A tyrosine on one of the target's β-strands stood out in a binding site that also held a phenylalanine, a histidine and a helix rich in glutamates. The target was a DNA-binding protein from the Terrabacteria group, or possibly one domain of it, and the binder was a 77-residue helical minibinder. None of the binders was made or assayed, and all structures and binding effects are predictions.

Target sequence: MGAREFTRGRRVVARLAHGGDLLEEIAAVAEEHGMRTAELRAIGALQAARLAFYDQSAHEYGEFAVDAPVELIGLLGNVSLKDGAIFVHAHATLAGHDGACVAGHVAPGCVVFAGELVLQELVGEPLEREFDEVTGLALWRDL

Starting binder: GETPREVFDREALEVLRQQAKRRDYTLSDAEIEEAMDEIHEAAEEKAPGSPEKANDFEVRMEAADLARQILRALLKQ

Computed backbone of the complex, before any changes:
């Protein structure tokens, strides 16, 4: 397994809805445009956040909360398929009122104040995730 | 103190309402009940006999994914 070539497809820009969940807003944009494989980026501000981290030895996620407004300095991620459905995988860097940063894997519970999303479609055979015994993660099949 | 089932149901309901609102649709109580029944059925089929999802992140991710899929099917998007 190695790399797979894609060609560039459509580029969609969207405003994420105020008060919506960050992951759900991104998933909805991807679904509305039929994007089954895409790269994503976003900036903005959140009213609250939930971030996760993976314990590589235990093969378990831990989670922590940010119960305060933050700047979404950067969101990097991708869209692929898991069990035949659109799946959003994203990591965020967040900054508080004094500029201190936290970062992690985006979990449900990130409440959008304002968000500006770019999706870049990758045209080709869709990337699909499946369980990987070595890591305990759902990783891209055949790569 | 919440149980994994309580966390799952809260997240699933929240996602159903958010996704419906994005489509300018208000779910009836009957539609919510039907959707929740289907979400629970789908969760059982995907991971039968394995309630070992130990933390809120994994429970909430599964709930969100299934709620979105079931709502889409229910509204025939």
């Amino acid at each position: 397994m190695g790399a797979r070539e894609f060609t560039r497809g459509r580029r969609v820009v969207a405003r994420l809805a105020h008060g919506g969940d960050l992951l759900e807003e991104i998933a909805a944009v991807a679904e509305e445009h039929g994007m089954r494989t895409a790269e994503l980026r976003a900036i903005g501000a959140l009213q609250a956040a939930r971030l996760a981290f993976y314990d590589q030895s235990a093969h378990e996620y831990g989670e922590f909360a940010v119960d305060a407004p933050v700047e979404l300095i950067g969101l990097l991620g991708n869209v692929s398929l898991k069990d035949g459905a659109i799946f959003v995988h994203a990591h965020a860097t967040l900054a508080g009122h004094d500029g201190a940063c936290v970062a992690g894997h985006v979990a449900p519970g990130c409440v959008v104040f304002a968000g500006e999303l770019v999706l870049q479609e990758l045209v080709g055979e869709p990337l699909e995730r499946e369980f990987d015994e070595v890591t305990g993660l759902a990783l891209w099949r055949d790569l | 103190g919440e149980t994994p089932r309580e966390v799952f149901d809260r997240e699933a309901l929240e996602v159903l309402r958010q996704q419906a609102k994005r489509r300018d649709y208000t779910l009836s109580d009957a539609e919510i009940e039907e959707a929740m029944d289907e979400i629970h059925e789908a969760a059982e089929e995907k991971a039968p006999g394995s309630p070992e999802k130990a933390n809120d992140f994994e429970v909430r991710m599964e709930a969100a994914d299934l709620a979105r899929q079931i709502l889409r099917a229910l509204l025939k998007q």

Each variant was built on, and compared with, the best design up to that point, called the parent.

## Variant 1

R60K/D65I altered binder helix 3. R60 had formed a salt bridge with target E63 and lain against target P108, hydrogen-bonding to its backbone, while D65 only grazed target F87. Predicted affinity rose, and this variant became the parent. K60 kept just the P108 contact, but I65 settled against F87. Elsewhere, binder E58 met target Y61 and binder E62 paired with target K82. Isoleucine probably suited the aromatic ring better than a carboxylate did, although the two mutations were not separated.

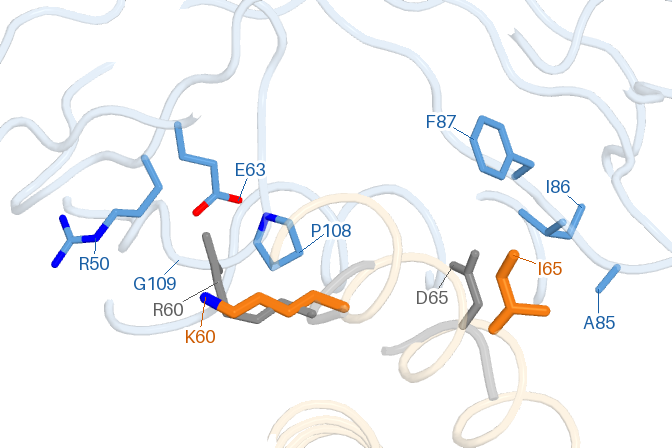
R60K/D65I near target E63, F87 and P108, with old side chains in gray, new ones in orange and target residues in blue. Throughout, dashed lines are the polar contacts of just the one model drawn; only those that persist from model to model count as bonds in the text.

## Variant 2

K53D/I65E replaced a loop lysine paired with target E60 and the isoleucine resting on target F87. The result was a far poorer predicted binder. D53 made no lasting contact, and E65 lay against target K82 and F87 without forming a salt bridge. Returning a charge to the aromatic surface was a plausible cost, as was the lost ion pair.

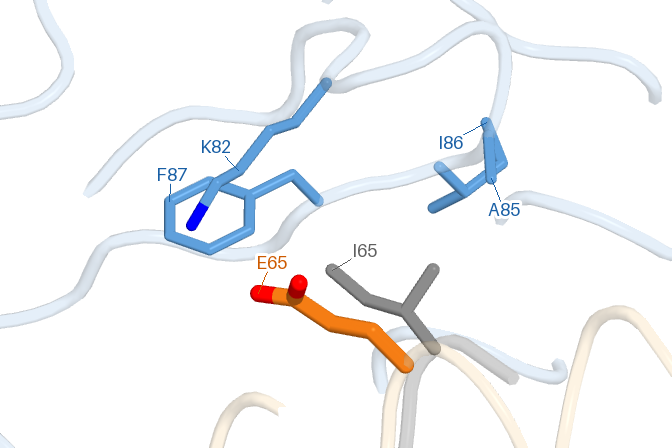
I65E beside target K82, A85, I86 and F87.

## Variant 3

In N55K/M61S, the loop asparagine had only brushed target E60 and Y61, whereas the helix 3 methionine had nestled among target L23, F87 and P108. The calculation strongly disfavored the pair. K55 gained a salt bridge to target E60, but S61 scarcely reached target K82 and F87, and binder E58 lost its contact with target Y61. Serine was probably too small and polar to cover the hydrophobic patch.

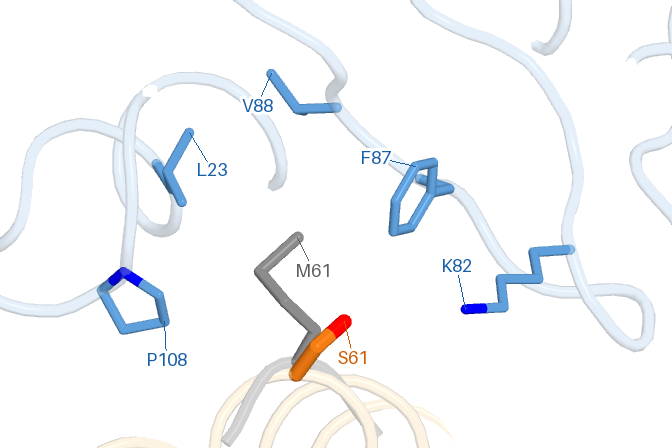
M61S among target L23, F87, V88 and P108.

## Variant 4

N55M changed only the asparagine that skimmed target E60 and Y61. It was predicted to weaken binding. M55 found no steady partner, suggesting that a longer, nonpolar side chain could not replace even the light contact of a short polar one.

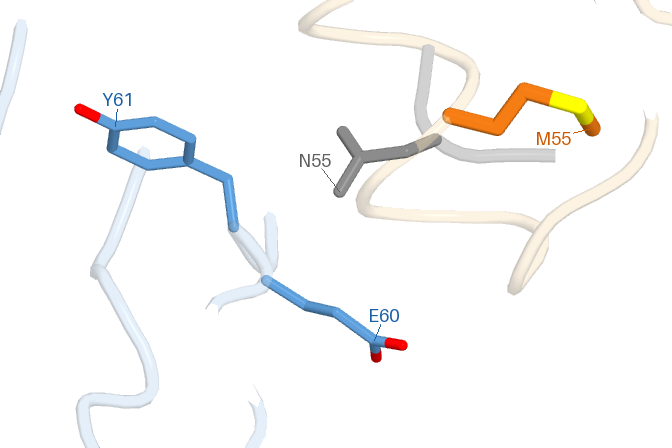
N55M near target E60 and Y61.

## Variant 5

Q19R/E58S replaced a helix 1 glutamine hydrogen-bonded to the side chain and backbone of target E24, and a helix 3 glutamate lying against target Y61. Predicted affinity fell sharply. R19 formed salt bridges with target E24 and E31 and touched A28, while S58 hardly reached the tyrosine. The new ion pairs apparently did not make up for the lost hydrogen bonds, the lost packing, or both.

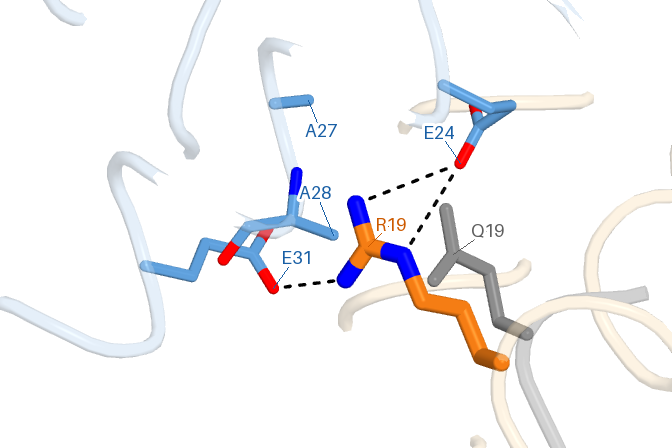
Q19R facing target E24, A27, A28 and E31.

## Variant 6

F57Y/E58L changed neighbors on helix 3. F57 had been surrounded by target A52, Y61, H105, A107 and P108, and E58 had leaned on the same tyrosine. The mutations were predicted to destabilize the complex greatly. No reliable binding geometry emerged, so the contacts could not show which was responsible.

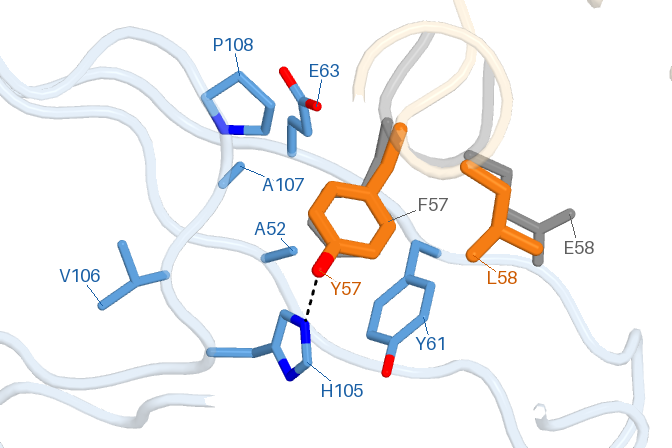
F57Y/E58L near target A52, Y61, H105, A107 and P108.

## Variant 7

E11Q/E14K replaced two helix 1 glutamates, of which E11 had grazed target P108 and E14 had no steady partner. This was a better predicted binder and became the parent. Q11 and K14 made only glancing contact, with target P108 and G109 respectively. Elsewhere, binder K60 gained a salt bridge to target E63, and binder K46 and R68 came to rest against target D83 and E24, while binder E62 lost its pairing with target K82. Direct contacts at the mutated sites explained little, but a less negative binder may have better suited this acidic site.

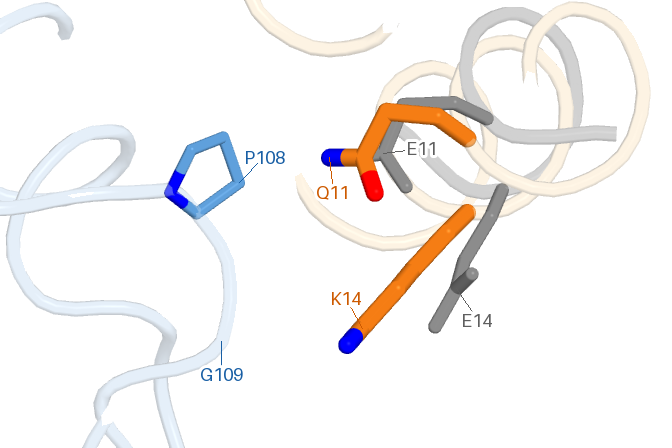
E11Q/E14K near target P108 and G109.

## Variant 8

Q19N shortened the glutamine that hydrogen-bonded to both the side chain and backbone of target E24. Predicted affinity fell. N19 kept the side-chain bond but lost the one to the backbone, probably because its amide, one methylene closer to the helix, could not reach both.

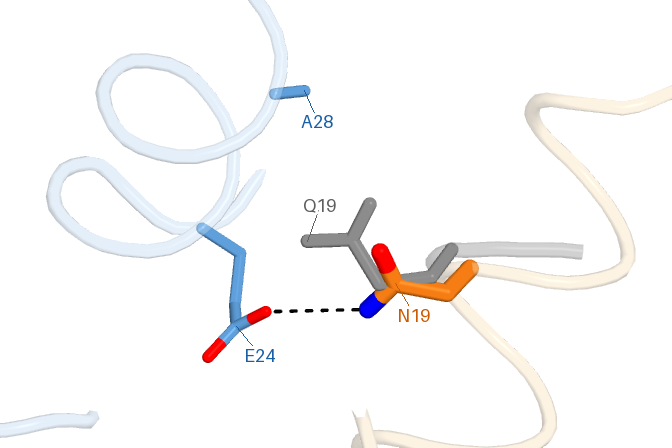
Q19N beside target E24 and A28.

## Variant 9

K46R/K60Y exchanged a helix 2 lysine salt-bridged to target D83 and the helix 3 lysine that paired with target E63 and touched P108. The calculation heavily disfavored this variant and could not place it with confidence. Arginine preserved the charge at binder position 46, so the bulky, uncharged Y60 was the likelier cause, though this was not isolated.

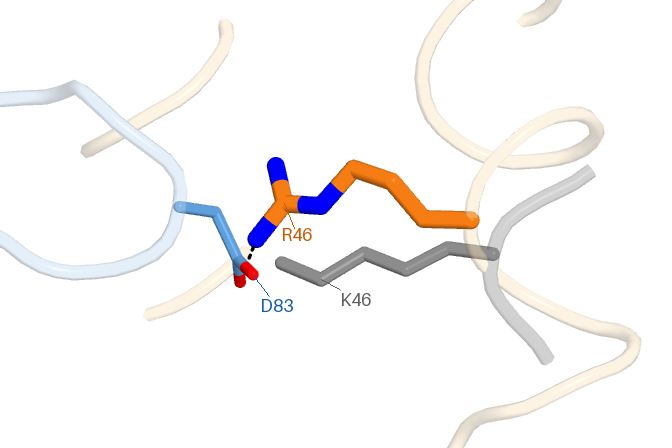
K46R next to target D83.

## Variant 10

R23Q/A64E replaced a helix 1 arginine paired with target E31 and a helix 3 alanine just within reach of target E24. Together they were predicted to weaken binding severely, and the complex had no dependable arrangement. Either could have hurt, since one removed a positive charge from the target's acidic helix and the other brought a larger, negative side chain toward it.

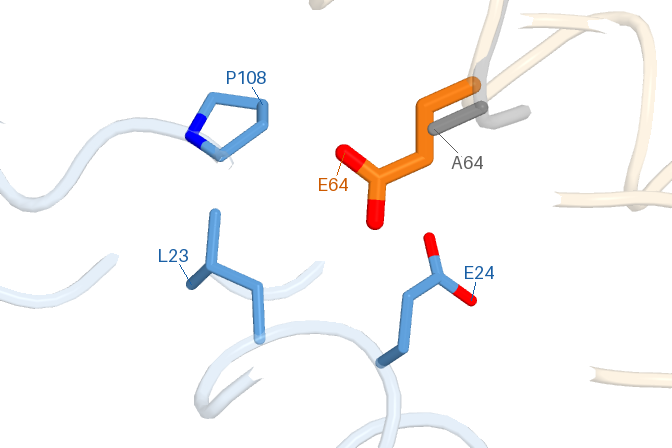
A64E near target L23, E24 and P108.

## Variant 11

V15I/K60L enlarged a helix 1 valine resting against target E24 and replaced the lysine that contacted target E63 and P108. A much poorer predicted binder resulted, with an uncertain position on the target. Leucine could not form the salt bridge to E63, and the extra methyl group of I15 may have crowded E24.

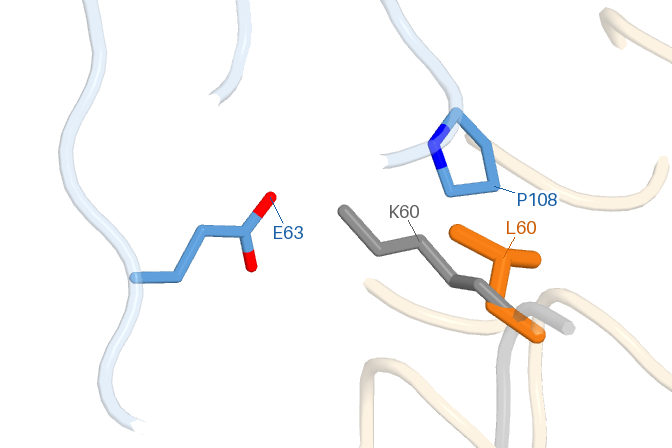
K60L beside target E63 and P108.

## Variant 12

N55D changed the loop asparagine, which in this parent lay against target Y61. The mutation was predicted to stabilize the complex and was carried forward. D55 retained that contact and added a hydrogen bond to the tyrosine's backbone. Binder F57 also gained contact with target E63, including a hydrogen bond through its own backbone. A short carboxylate is a good acceptor for a backbone NH, and it may have held the start of helix 3 in a better position.

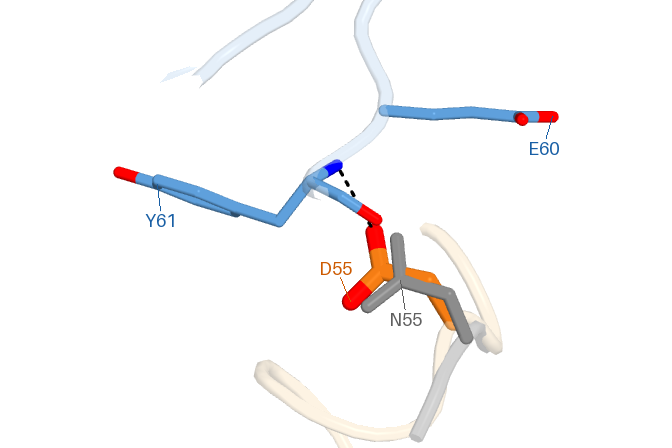
N55D beside target E60 and Y61.

## Variant 13

Q19E/R22A altered the glutamine bonded to target E24 and a helix 1 arginine that bridged target E25 and E32 while lying over A28. Predicted affinity dropped steeply, and no convincing complex was obtained. E19 would have faced a like charge and A22 could form no salt bridges, so both probably clashed with the needs of the acidic helix.

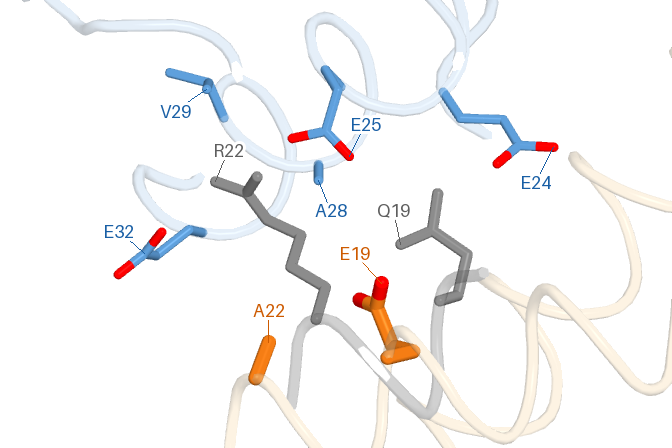
Q19E/R22A opposite target E24, E25, A28 and E32.

## Variant 14

K53Y replaced a loop lysine that by this stage had no steady contact with the target. Predicted affinity was essentially unchanged, and the parent was retained. Y53 also found no partner, consistent with a position outside the interface.

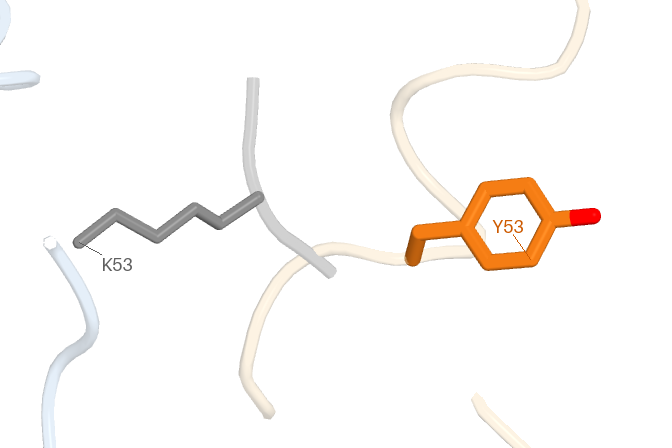
K53Y, with the old binder laid onto the new pose and no target residue close enough to draw.

## Variant 15

K53E/F57Y combined a change at that unengaged lysine with one at the phenylalanine enclosed by target A52, Y61, E63, H105, A107 and P108. The calculation had no clear preference, so the parent stayed. E53 remained out of contact. Y57 hydrogen-bonded to target H105 and kept the phenylalanine's contacts apart from A52, while binder Q18 engaged target G20 and D21. The site thus appeared to accept either ring. This pointed toward E58L as the problem in variant 6, although that variant had a different parent.

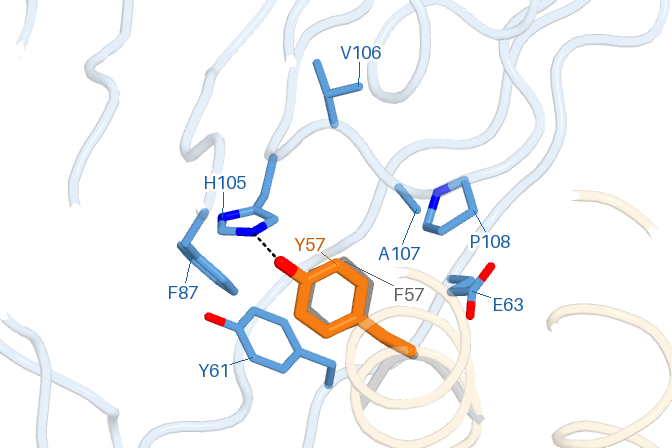
F57Y among target Y61, E63, H105, A107 and P108.

## Variant 16

E52L replaced a binder loop glutamate that had no regular partner on the target. It was predicted to leave binding about the same and was not kept. L52 likewise stayed clear of the target, so its hydrophobic side chain presumably had nothing to bury against. Binder K53 came close to the like-charged target K82.

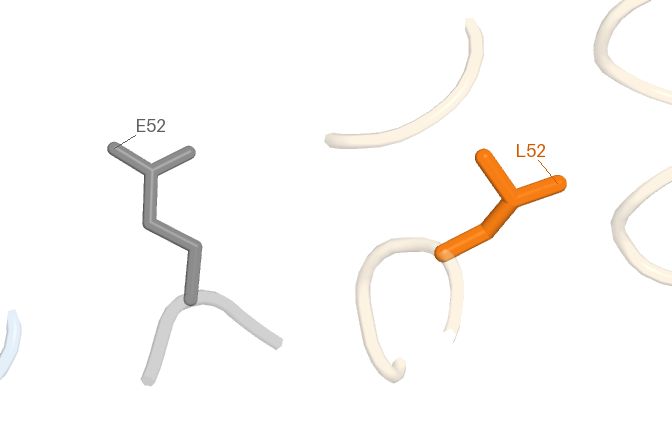
E52L, with the old binder laid onto the new pose and no target residue near enough to show.

## Variant 17

R22W/E52Q changed the arginine spanning target E25, A28 and E32, along with the unengaged loop glutamate. The pair was predicted to destabilize the complex severely, leaving no trustworthy model of the contacts. Because binder position 52 had tolerated leucine, R22W was the likelier cause: tryptophan offered bulk but no charge to match the glutamates.

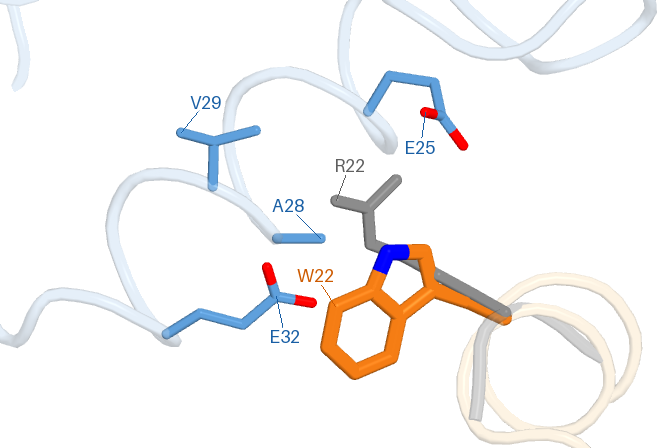
R22W near target E25, A28, V29 and E32, with the variant laid onto the earlier design's pose.

## Variant 18

D55E lengthened the aspartate that lay against target Y61 and bonded to its backbone. This made a poorer predicted binder. E55 preserved both interactions, but the backbone of binder F57 lost its hydrogen bond to target E63, and binder D56 came near that like-charged residue. The extra methylene probably shifted the loop and the start of helix 3.

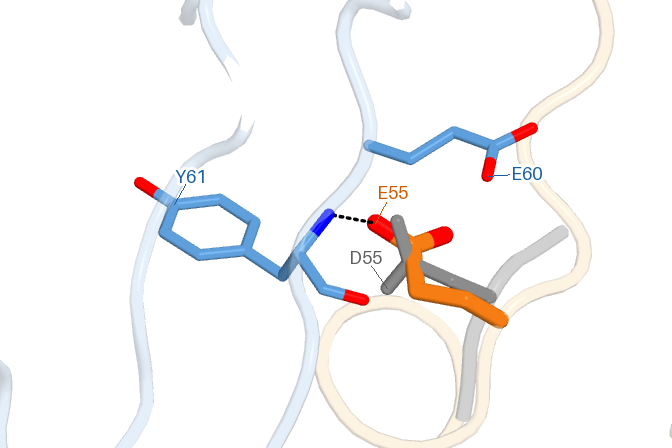
D55E beside target E60 and Y61.

## Variant 19

D55I/K60H replaced the aspartate bonded to target Y61 and the lysine paired with target E63. Predicted affinity fell by a wide margin, and the binder could not be reliably positioned. An isoleucine side chain cannot accept a hydrogen bond, and histidine is shorter than lysine and mostly uncharged at neutral pH, so both interactions may have been lost.

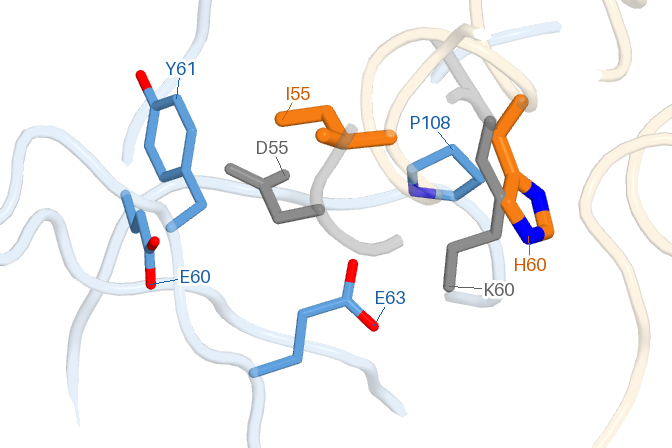
D55I/K60H near target E60, Y61, E63 and P108.

## The final design and the target's preferences

The best design was variant 12, which carried E11Q/E14K/N55D/R60K/D65I. It was a far better predicted binder than the starting design, and its interface was modelled with confidence.

Final binder: GETPREVFDRQALKVLRQQAKRRDYTLSDAEIEEAMDEIHEAAEEKAPGSPEKADDFEVKMEAAILARQILRALLKQ

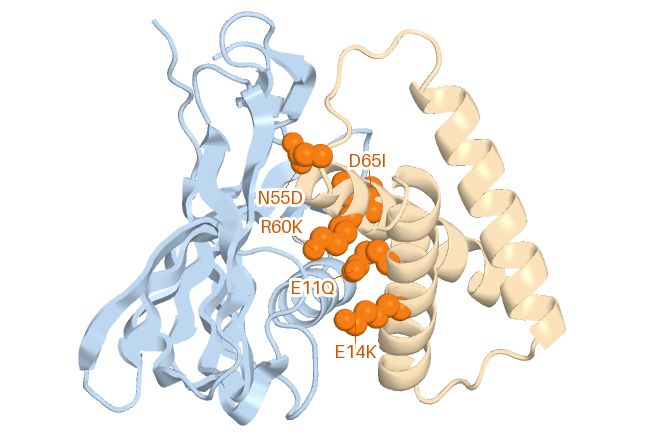
The whole final complex, with the target in pale blue, the binder in pale orange and side chains that differ from the start as orange spheres.

The predictions favored a hydrophobic center on binder helix 3. This comprised an aromatic ring at position 57 between target Y61, H105 and P108, methionine at 61 against target L23, F87 and P108, and isoleucine at 65 on target F87. Beside the target's tyrosine, they favored aspartate at binder position 55 and retention of binder E58.

Around this center, the calculation favored positive side chains facing the target's acids. Binder R22 paired with target E25 and E32, binder R23 and R72 with target E31, and binder R68 with target E24 and E31. Binder K46 met target D83, and binder K60 met target E63. Glutamine at binder position 19 had the reach to bond to both parts of target E24, and a less acidic helix 1 was preferred. Binder positions 52 and 53 tolerated substitution in the final design but offered no gain.

Disfavored changes included longer or nonpolar side chains at binder position 55 and a shorter one at 19. So were variants that put serine or glutamate into the hydrophobic center, removed the positive charge at binder positions 22, 23 or 60, or added acids opposite the target's glutamate-rich helix. Those changes came in pairs, leaving their individual costs uncertain. A new salt bridge did not rescue predicted binding when it came with a loss of packing.